Mutating a nanobody against a bacterial Toprim domain protein

The starting design is a 122-residue nanobody that meets its target, a bacterial Toprim domain-containing protein, mainly near the target's C-terminal end. All structures and binding effects described here are computed; none are measured.

Target: MDGERIVIVEGITDKRKIKKILAEDIEIICTHGTLGIERMEELILDYNLDERRVYILVDEDDSGYKLRKQLTAELPHAVHIYIDKAFREVAATPEPELARALLNRHFKVKSIYLI

Starting design: QVQLQESGGGLVQAGGSLRLSCAAAGRTDGIALMGWFRQAPGKEREFVGTMYLDDGEIYYADSVKGRFIISRDNAKNTVYLQMNSLKPEDTAVYYCAAVKLTSSNTKPYLYWGQGTQVTVSS

Computed backbone of the complex, before any changes:
């Protein structure tokens, strides 16, 4: 499937941080926490997620683990991006760490953030 | 795994030019990005310019844009930094860097050269 890439994050602070680091225009959507069944179905339909290259980048805390599990069940084709558990939150992850994680999944990043 | 060999540093007068080279050797498959960083005495290492190797897209620091030119030898894993209109504030150790992607969801490898000194006299 050659669909456009899309990144799923939990919240707006995560989205803003990732947009700052990326050197390309990537659609990023926020779940605003864990999802009920109706919200999950709406998200999949509204963004055509079954036909897109989906990347999951969520916190390494209890809510993030639950959300990643929910998304994996519905989107088994999704690619996972992980942050270091020591930082727990995407928004709290140092810019060089987050930039390197994105680059390792073939996203272009602004090179000023690599160190 | 990856060895980076810089060359071309030296002493030059303000307004002059130098060309740095960086050759990557070893297990170079999967290198996605190569480029240049520099560190002046008492300062942090800073971004100068990088090239994405699959499509040749280049990004420069604002301080060098229009004066420095990154290029590559398509037949080799070698990148160049042509430095023109050099200023005393360009004086630094210049480091080649390469980012090699991994097949897992772990972090990529970041490799550094040993550095080459560029001194711009006024």
């Amino acid at each position: 499937m050659d669909g456009e890439r899309i990144v799923i994050v939990e919240g707006i602070t995560d989205k803003r941080k990732i947009k700052k680091i990326l050197a390309e225009d990537i659609e990023i959507i926020c779940t605003h926490g864990t999802l009920g069944i109706e919200r999950m179905e709406e998200l999949i339909l509204d963004y055509n997620l079954d036909e897109r290259r989906v990347y999951i980048l969520v916190d390494e805390d209890d809510s993030g683990y639950k959300l990643r599990k929910q998304l994996t069940a519905e989107l088994p084709h999704a690619v996972h991006i992980y942050i270091d558990k020591a930082f727990r939150e995407v928004a709290a992850t140092p810019e060089p760490e987050l930039a390197r994680a994105l680059l390792n999944r073939h996203f272009k990043v602004k090179s000023i953030y690599l160190i | 795994q990856v060895q980076l060999q810089e060359s071309g540093g030296g002493l030059v007068q303000a307004g002059g030019s130098l060309r740095l080279s960086c050759a990557a050797a070893g297990r170079t498959d999967g290198i996605a990005l190569m480029g240049w960083f520099r560190q002046a005495p008492g300062k942090e290492r800073e971004f100068v310019g990088t090239m994405y190797l699959d499509d040749g897209e280049i990004y420069y620091a604002d301080s060098v844009k229009g004066r420095f030119i990154i290029s590559r030898d398509n037949a080799k894993n070698t990148v160049y930094l042509q430095m023109n209109s050099l200023k005393p504030e360009d004086t630094a150790v210049y480091y080649c860097a390469a980012v090699k992607l991994t097949s897992s969801n772990t972090k990529p490898y970041l490799y550094w050269g040993q550095g080459t000194q560029v001194t711009v006299s006024s």

Numbering is sequential along each chain, with no antibody scheme. The binder's CDR3 lies along the target helix bearing Glu97, Arg100, Leu103 and Asn104. Its CDR2 gathers around target Lys108, Val109 and Ser111, while framework residues Phe37, Arg45, Phe47 and Trp112 cover the target's tail. Each design is made from and compared with the reference, the best design so far, which begins as the starting design.

Q: Binder Leu33 in CDR1 grazes target Ser111 and Leu114, and Asp55 in CDR2 forms a salt bridge with target Lys108. Would L33S/D55G hurt the binder's predicted grip?

A: Yes, predicted binding is far weaker, and no reliable pose emerges. Losing a hydrophobic side chain or a charge pair could each matter, but their effects cannot be separated here.

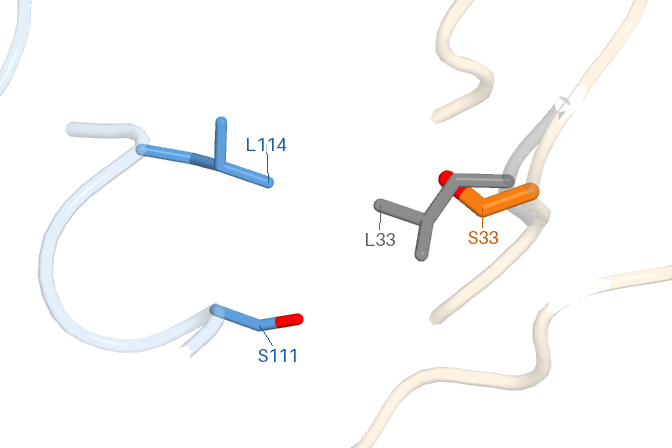
L33S, overlaid on the reference pose near target Ser111 and Leu114, with the old side chain gray, the new one orange and target residues blue. Here and below, any dashes link polar atoms that lie close in one sampled model; some don't hold up in repeat predictions, and the text doesn't count them.

Q: Binder Tyr109 in CDR3 makes no lasting contact with the target. Going by prediction, is Y109K worth synthesizing for tighter binding?

A: No, it is expected to bind much worse. The lysine makes no steady contact either. Binder Leu33 gains target Leu103, but Arg45 loses target Ile115, Leu101 loses target His106, and Thr102 loses its backbone hydrogen bond to target Asn104. The tyrosine may support the loop's shape from within the binder.

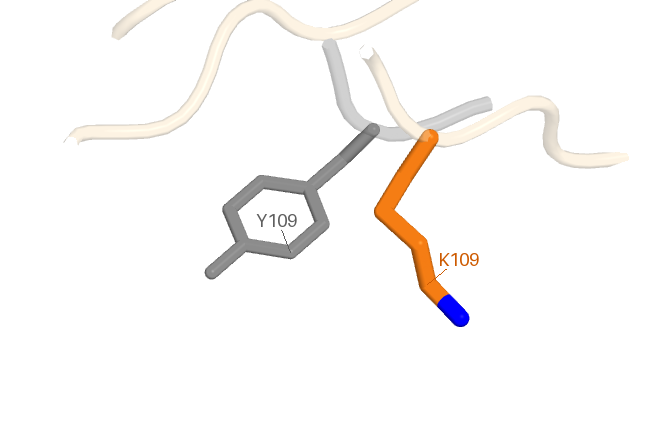
Y109K, with no target residue close enough to be drawn.

Q: Binder Pro108 in CDR3 rests against target Arg100 and Asn104. Does P108A lose predicted affinity?

A: Yes, the predicted loss is large, and the binder cannot be placed with confidence. Proline restricts the backbone, so in this sequence its removal may leave CDR3 too loose.

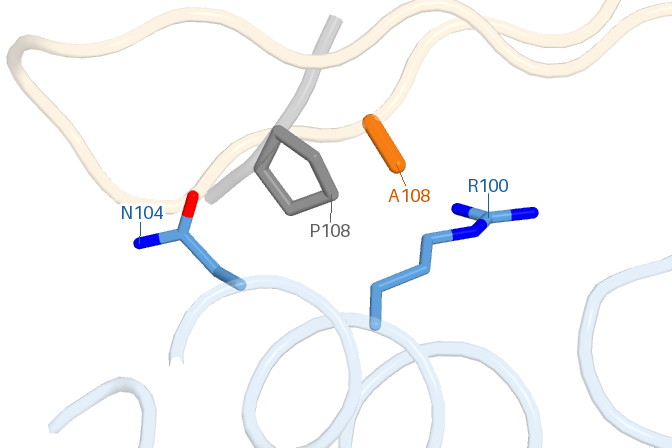
P108A beside target Arg100 and Asn104.

Q: Binder Val99 in CDR3 lies against target Leu103. Would swapping the reference for V99T improve our hit in the predictions?

A: No, it is a major predicted setback, with no dependable pose. Threonine has nearly valine's shape, so the likely trouble is a polar hydroxyl where a methyl group sat in hydrophobic surroundings.

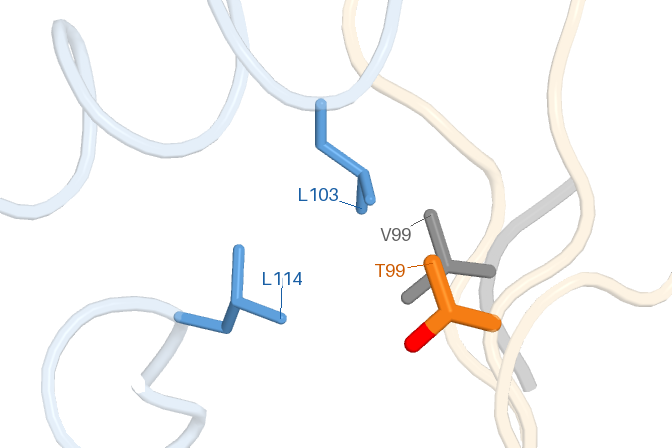
V99T beside target Leu103 and Leu114.

Q: In CDR3, binder Leu101 contacts target Leu103 and His106, while Leu110 brushes target Arg100 and Ile115. How does L101I/L110K alter modelled recognition?

A: Modelled recognition worsens sharply, and the pose is uncertain. Isoleucine's branching may fit poorly, or lysine may be repelled by target Arg100; neither mutation is tested alone.

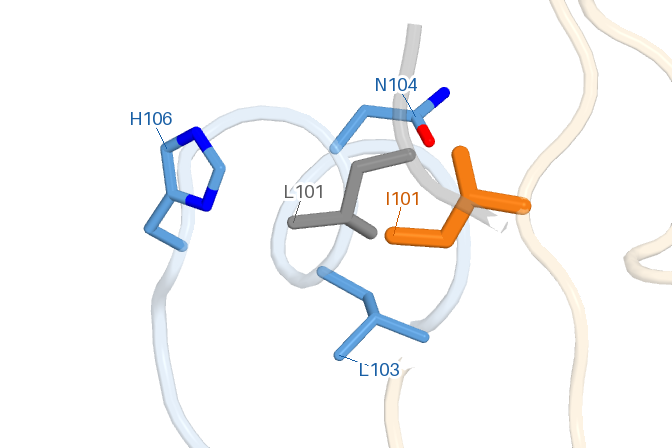
L101I beside target Leu103, Asn104 and His106.

Q: Binder Leu33 only lightly touches target Ser111 and Leu114. Would L33Q alone hurt the predicted grip?

A: Yes, predicted binding weakens greatly, with no trustworthy pose. Both polar replacements at this position occur in much poorer designs, suggesting that leucine fills a hydrophobic space or supports neighbouring loops.

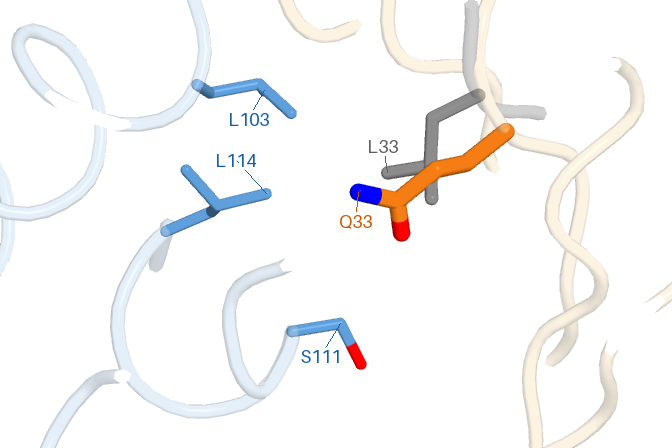
L33Q beside target Leu103, Ser111 and Leu114.

Q: Binder Tyr52 in CDR2 lies against target Leu103 and Lys108 and hydrogen-bonds to the backbone of target Val109. Binder Leu101 contacts target Leu103 and His106. Is Y52K/L101A worth synthesizing for tighter binding?

A: No, it is predicted to bind far worse, and no clear pose is found. Together the mutations probably strip cover from target Leu103, while placing a positive charge near target Lys108.

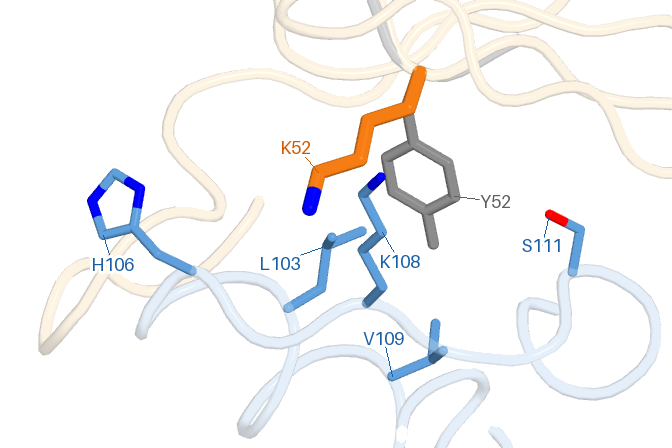
Y52K, overlaid on the reference pose near target Leu103, His106, Lys108, Val109 and Ser111.

Q: Binder Asp55 pairs with target Lys108, and binder Leu110 skims target Arg100 and Ile115. Does D55R/L110K lose predicted affinity?

A: Yes, computed affinity falls steeply, without a credible pose. Each mutation puts a positive charge near a positive target residue, so repulsion is plausible at either site.

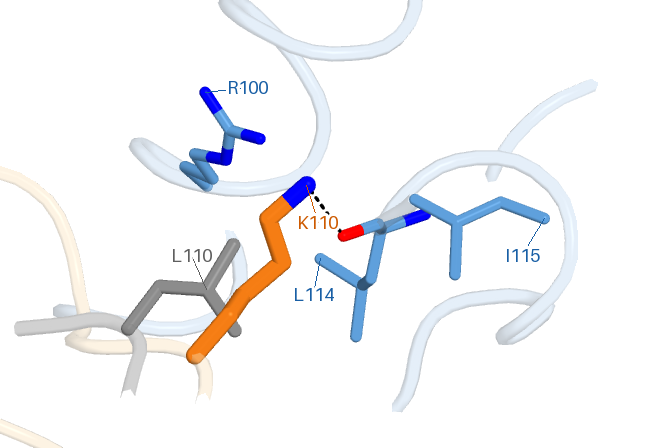
L110K beside target Arg100, Leu114 and Ile115.

Q: Binder Tyr59 in CDR2 rests on target Ala23, and Lys107 in CDR3 forms a salt bridge with target Glu97. Would swapping the reference for Y59F/K107P improve our hit in the predictions?

A: Yes, it is a predicted improvement and becomes the reference. Binder Phe59 keeps the contact with target Ala23. Binder Pro107 gives up the salt bridge but sits against target Arg100 and Ala101, and binder Pro108 gains a backbone hydrogen bond to target Arg100. The new proline may shape CDR3 to the helix, though neither mutation can be credited alone.

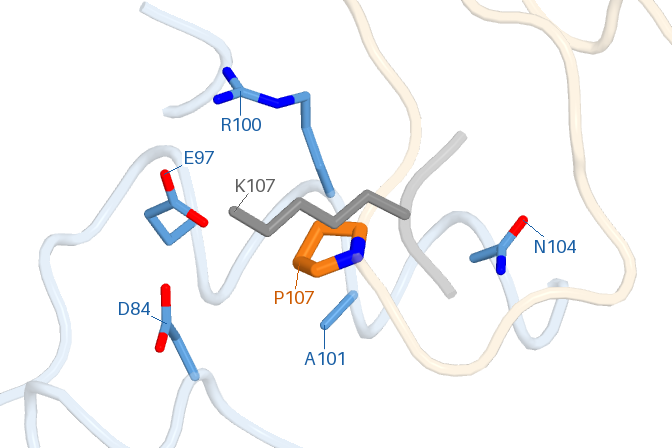
K107P beside target Asp84, Glu97, Arg100, Ala101 and Asn104.

Q: In the new reference, binder Thr106 in CDR3 only grazes target Asn104. How does T106G alter modelled recognition?

A: Modelled recognition becomes much worse. Binder Gly106 forms a backbone hydrogen bond to target Asn104, and binder Asn105 gains a hydrogen bond to target Arg105. However, binder Pro107 loses both its contacts and Pro108 loses its bond to target Arg100. Glycine's flexibility probably lets this stretch slip off the helix.

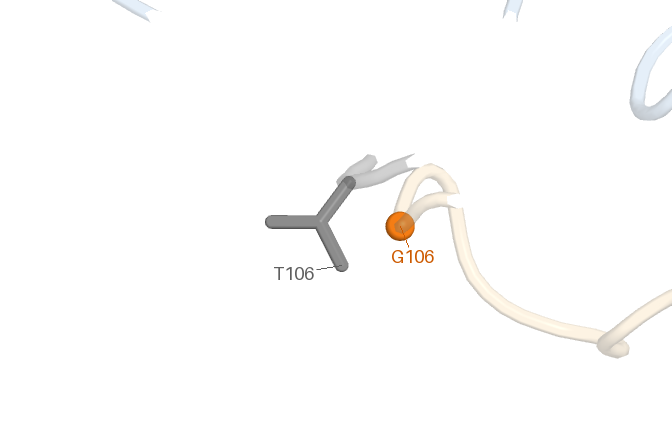
T106G, with no target residue near enough to be shown.

Q: Binder Pro108 now rests against target Arg100 and Asn104 and makes a backbone hydrogen bond to that arginine. Would P108A hurt the predicted grip of this reference?

A: No, predicted binding improves, and Y59F/K107P/P108A becomes the reference. Binder Ala108 keeps both contacts and hydrogen-bonds backbone to backbone with target Arg100. Binder Thr106 regains its backbone bond to target Asn104, and binder Leu101 trades target His106 for Asn104. The same mutation fares badly in the starting design. Perhaps Pro107 now supplies the rigidity, while alanine offers the backbone NH that proline lacks.

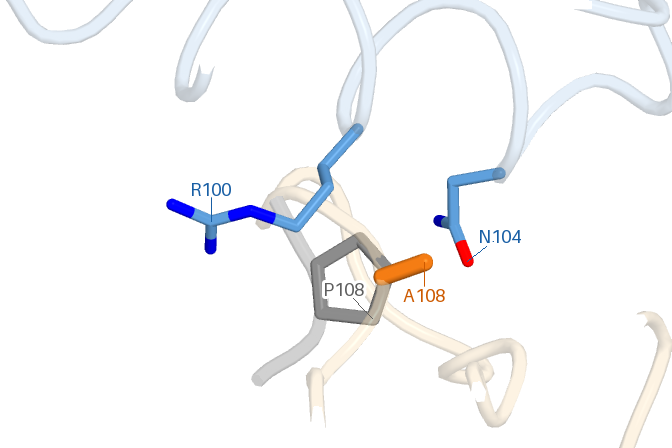
P108A in the Y59F/K107P background, beside target Arg100 and Asn104.

Q: Binder Thr102 in CDR3 hydrogen-bonds to target Asn104 through backbone and side chain, and binder Ala108 sits against target Arg100 and Asn104. Is T102H/A108H worth synthesizing for tighter binding?

A: No, it is expected to bind far worse, and its placement is unreliable. One or both bulky rings may crowd the close fit around target Asn104.

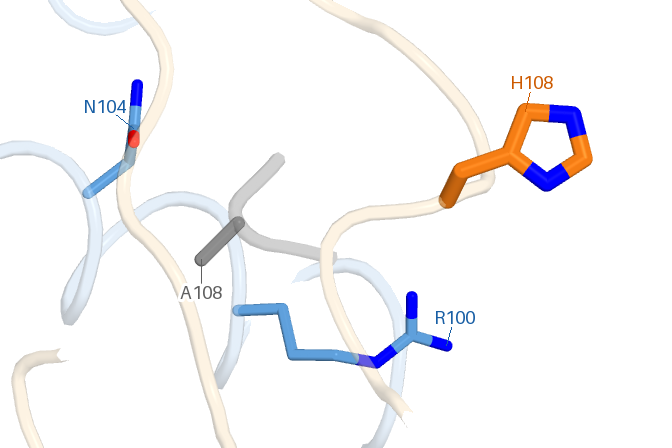
A108H, overlaid on the reference pose near target Arg100 and Asn104.

Q: Binder Thr50 in CDR2 touches and hydrogen-bonds to target Ser111, and binder Pro107 lies against target Arg100 and Ala101. Does T50I/P107R lose predicted affinity?

A: Yes, a great deal of predicted affinity is lost. Binder Ile50 contacts target Leu114 but cannot supply the hydroxyl's bond, and binder Arg107 only brushes target Asn104. Binder Arg45, Phe47 and Val99 lose their contacts with target Ile115, Ile112 and Leu114, respectively. Either mutation could have shifted the binder on the target's tail.

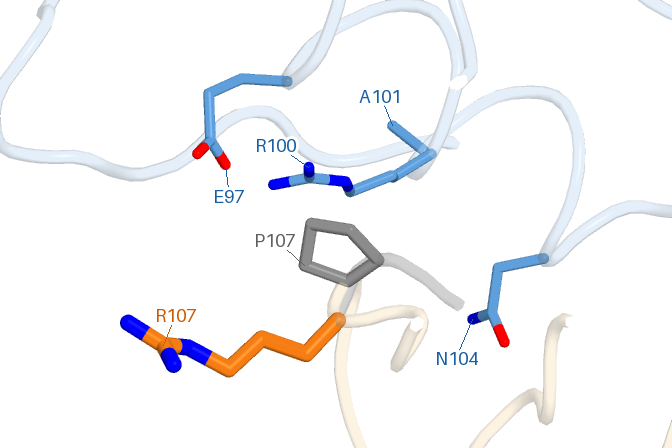
P107R beside target Glu97, Arg100, Ala101 and Asn104.

Q: Binder Asn105 in CDR3 rests on target Tyr82, and binder Leu110 grazes target Arg100, Leu114 and Ile115. Would swapping the reference for N105S/L110F improve our hit in the predictions?

A: No, it is a predicted setback. Binder Ser105 still meets target Tyr82, and Phe110 presses more fully against all three of its target neighbours. Binder Leu33 gains target Leu103, while Val99 loses target Leu114. These contacts do not readily explain the decline.

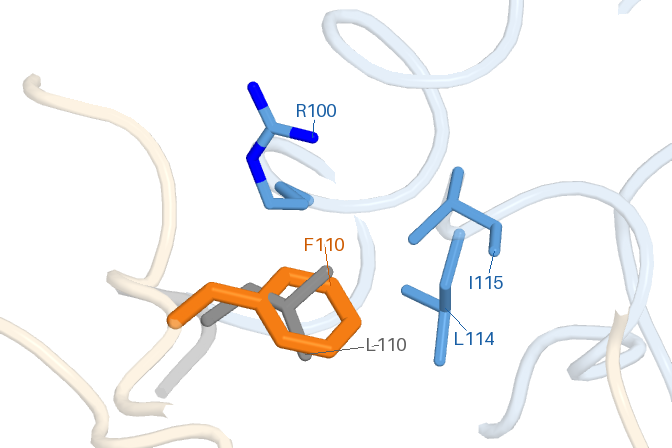
L110F beside target Arg100, Leu114 and Ile115.

Q: Binder Phe59 rests on target Ala23. How does F59M alter modelled recognition?

A: Modelled recognition is about unchanged, so the reference stays. Binder Met59 keeps target Ala23 and also reaches target Lys110, while binder Val99 loses target Leu114. This site seems to need nonpolar contact more than an aromatic ring.

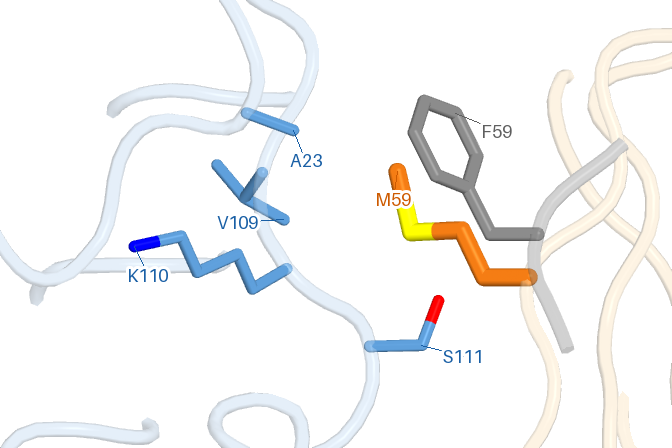
F59M beside target Ala23, Val109, Lys110 and Ser111.

Q: Binder Tyr52 covers target Leu103 and Lys108 and hydrogen-bonds to the backbone of target Val109. Would Y52D hurt the predicted grip?

A: Yes, predicted binding is much weaker, and no convincing pose remains. Aspartate might seem a good partner for target Lys108, but designs with either charge here fare badly. The ring's surface and the hydroxyl's reach are probably what count.

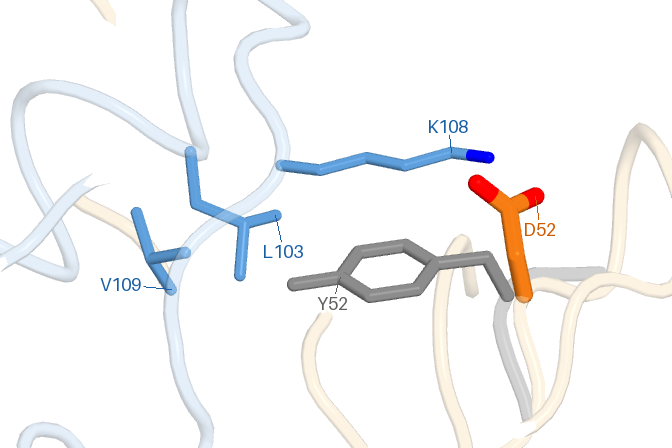
Y52D, overlaid on the reference pose near target Leu103, Lys108 and Val109.

The best design overall is Y59F/K107P/P108A, which has a confidently modelled interface and is predicted to bind better than the starting design.

Final design: QVQLQESGGGLVQAGGSLRLSCAAAGRTDGIALMGWFRQAPGKEREFVGTMYLDDGEIFYADSVKGRFIISRDNAKNTVYLQMNSLKPEDTAVYYCAAVKLTSSNTPAYLYWGQGTQVTVSS

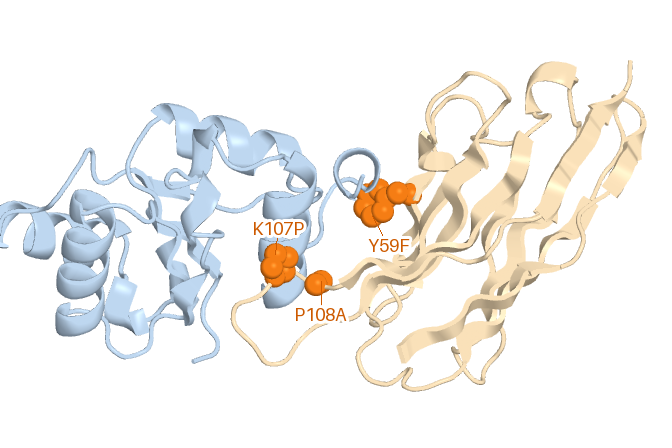
The final complex, with the target pale blue, the binder pale orange and side chains that differ from the start as orange spheres.

Along the target helix, the predictions favor a firmly shaped CDR3 with compact side chains. Binder Pro107 lies against target Arg100 and Ala101, binder Ala108 bonds to the backbone of target Arg100, and binder Thr102 and Thr106 bond to target Asn104. Alanine at binder position 108 is favored only in the background containing Phe59 and Pro107.

Around target Leu103 and Leu114, the predictions favor the binder's hydrophobic Leu33, Val99 and Leu101 and aromatic Tyr52, with Tyr109 apparently supporting the loop. The best design also keeps Thr50 for target Ser111, acidic Asp55 and Glu57 for target Lys108, and its framework contacts with target Ile112 and Ile115, though none of these is tested alone. Binder position 59 accepts phenylalanine or methionine about equally.

The predictions disfavor polar replacements at binder positions 33 and 99, charge at 52, glycine at 106 and lysine at 109. Paired mutations also caution against positive charge near target Arg100 or Lys108 and bulk around target Asn104.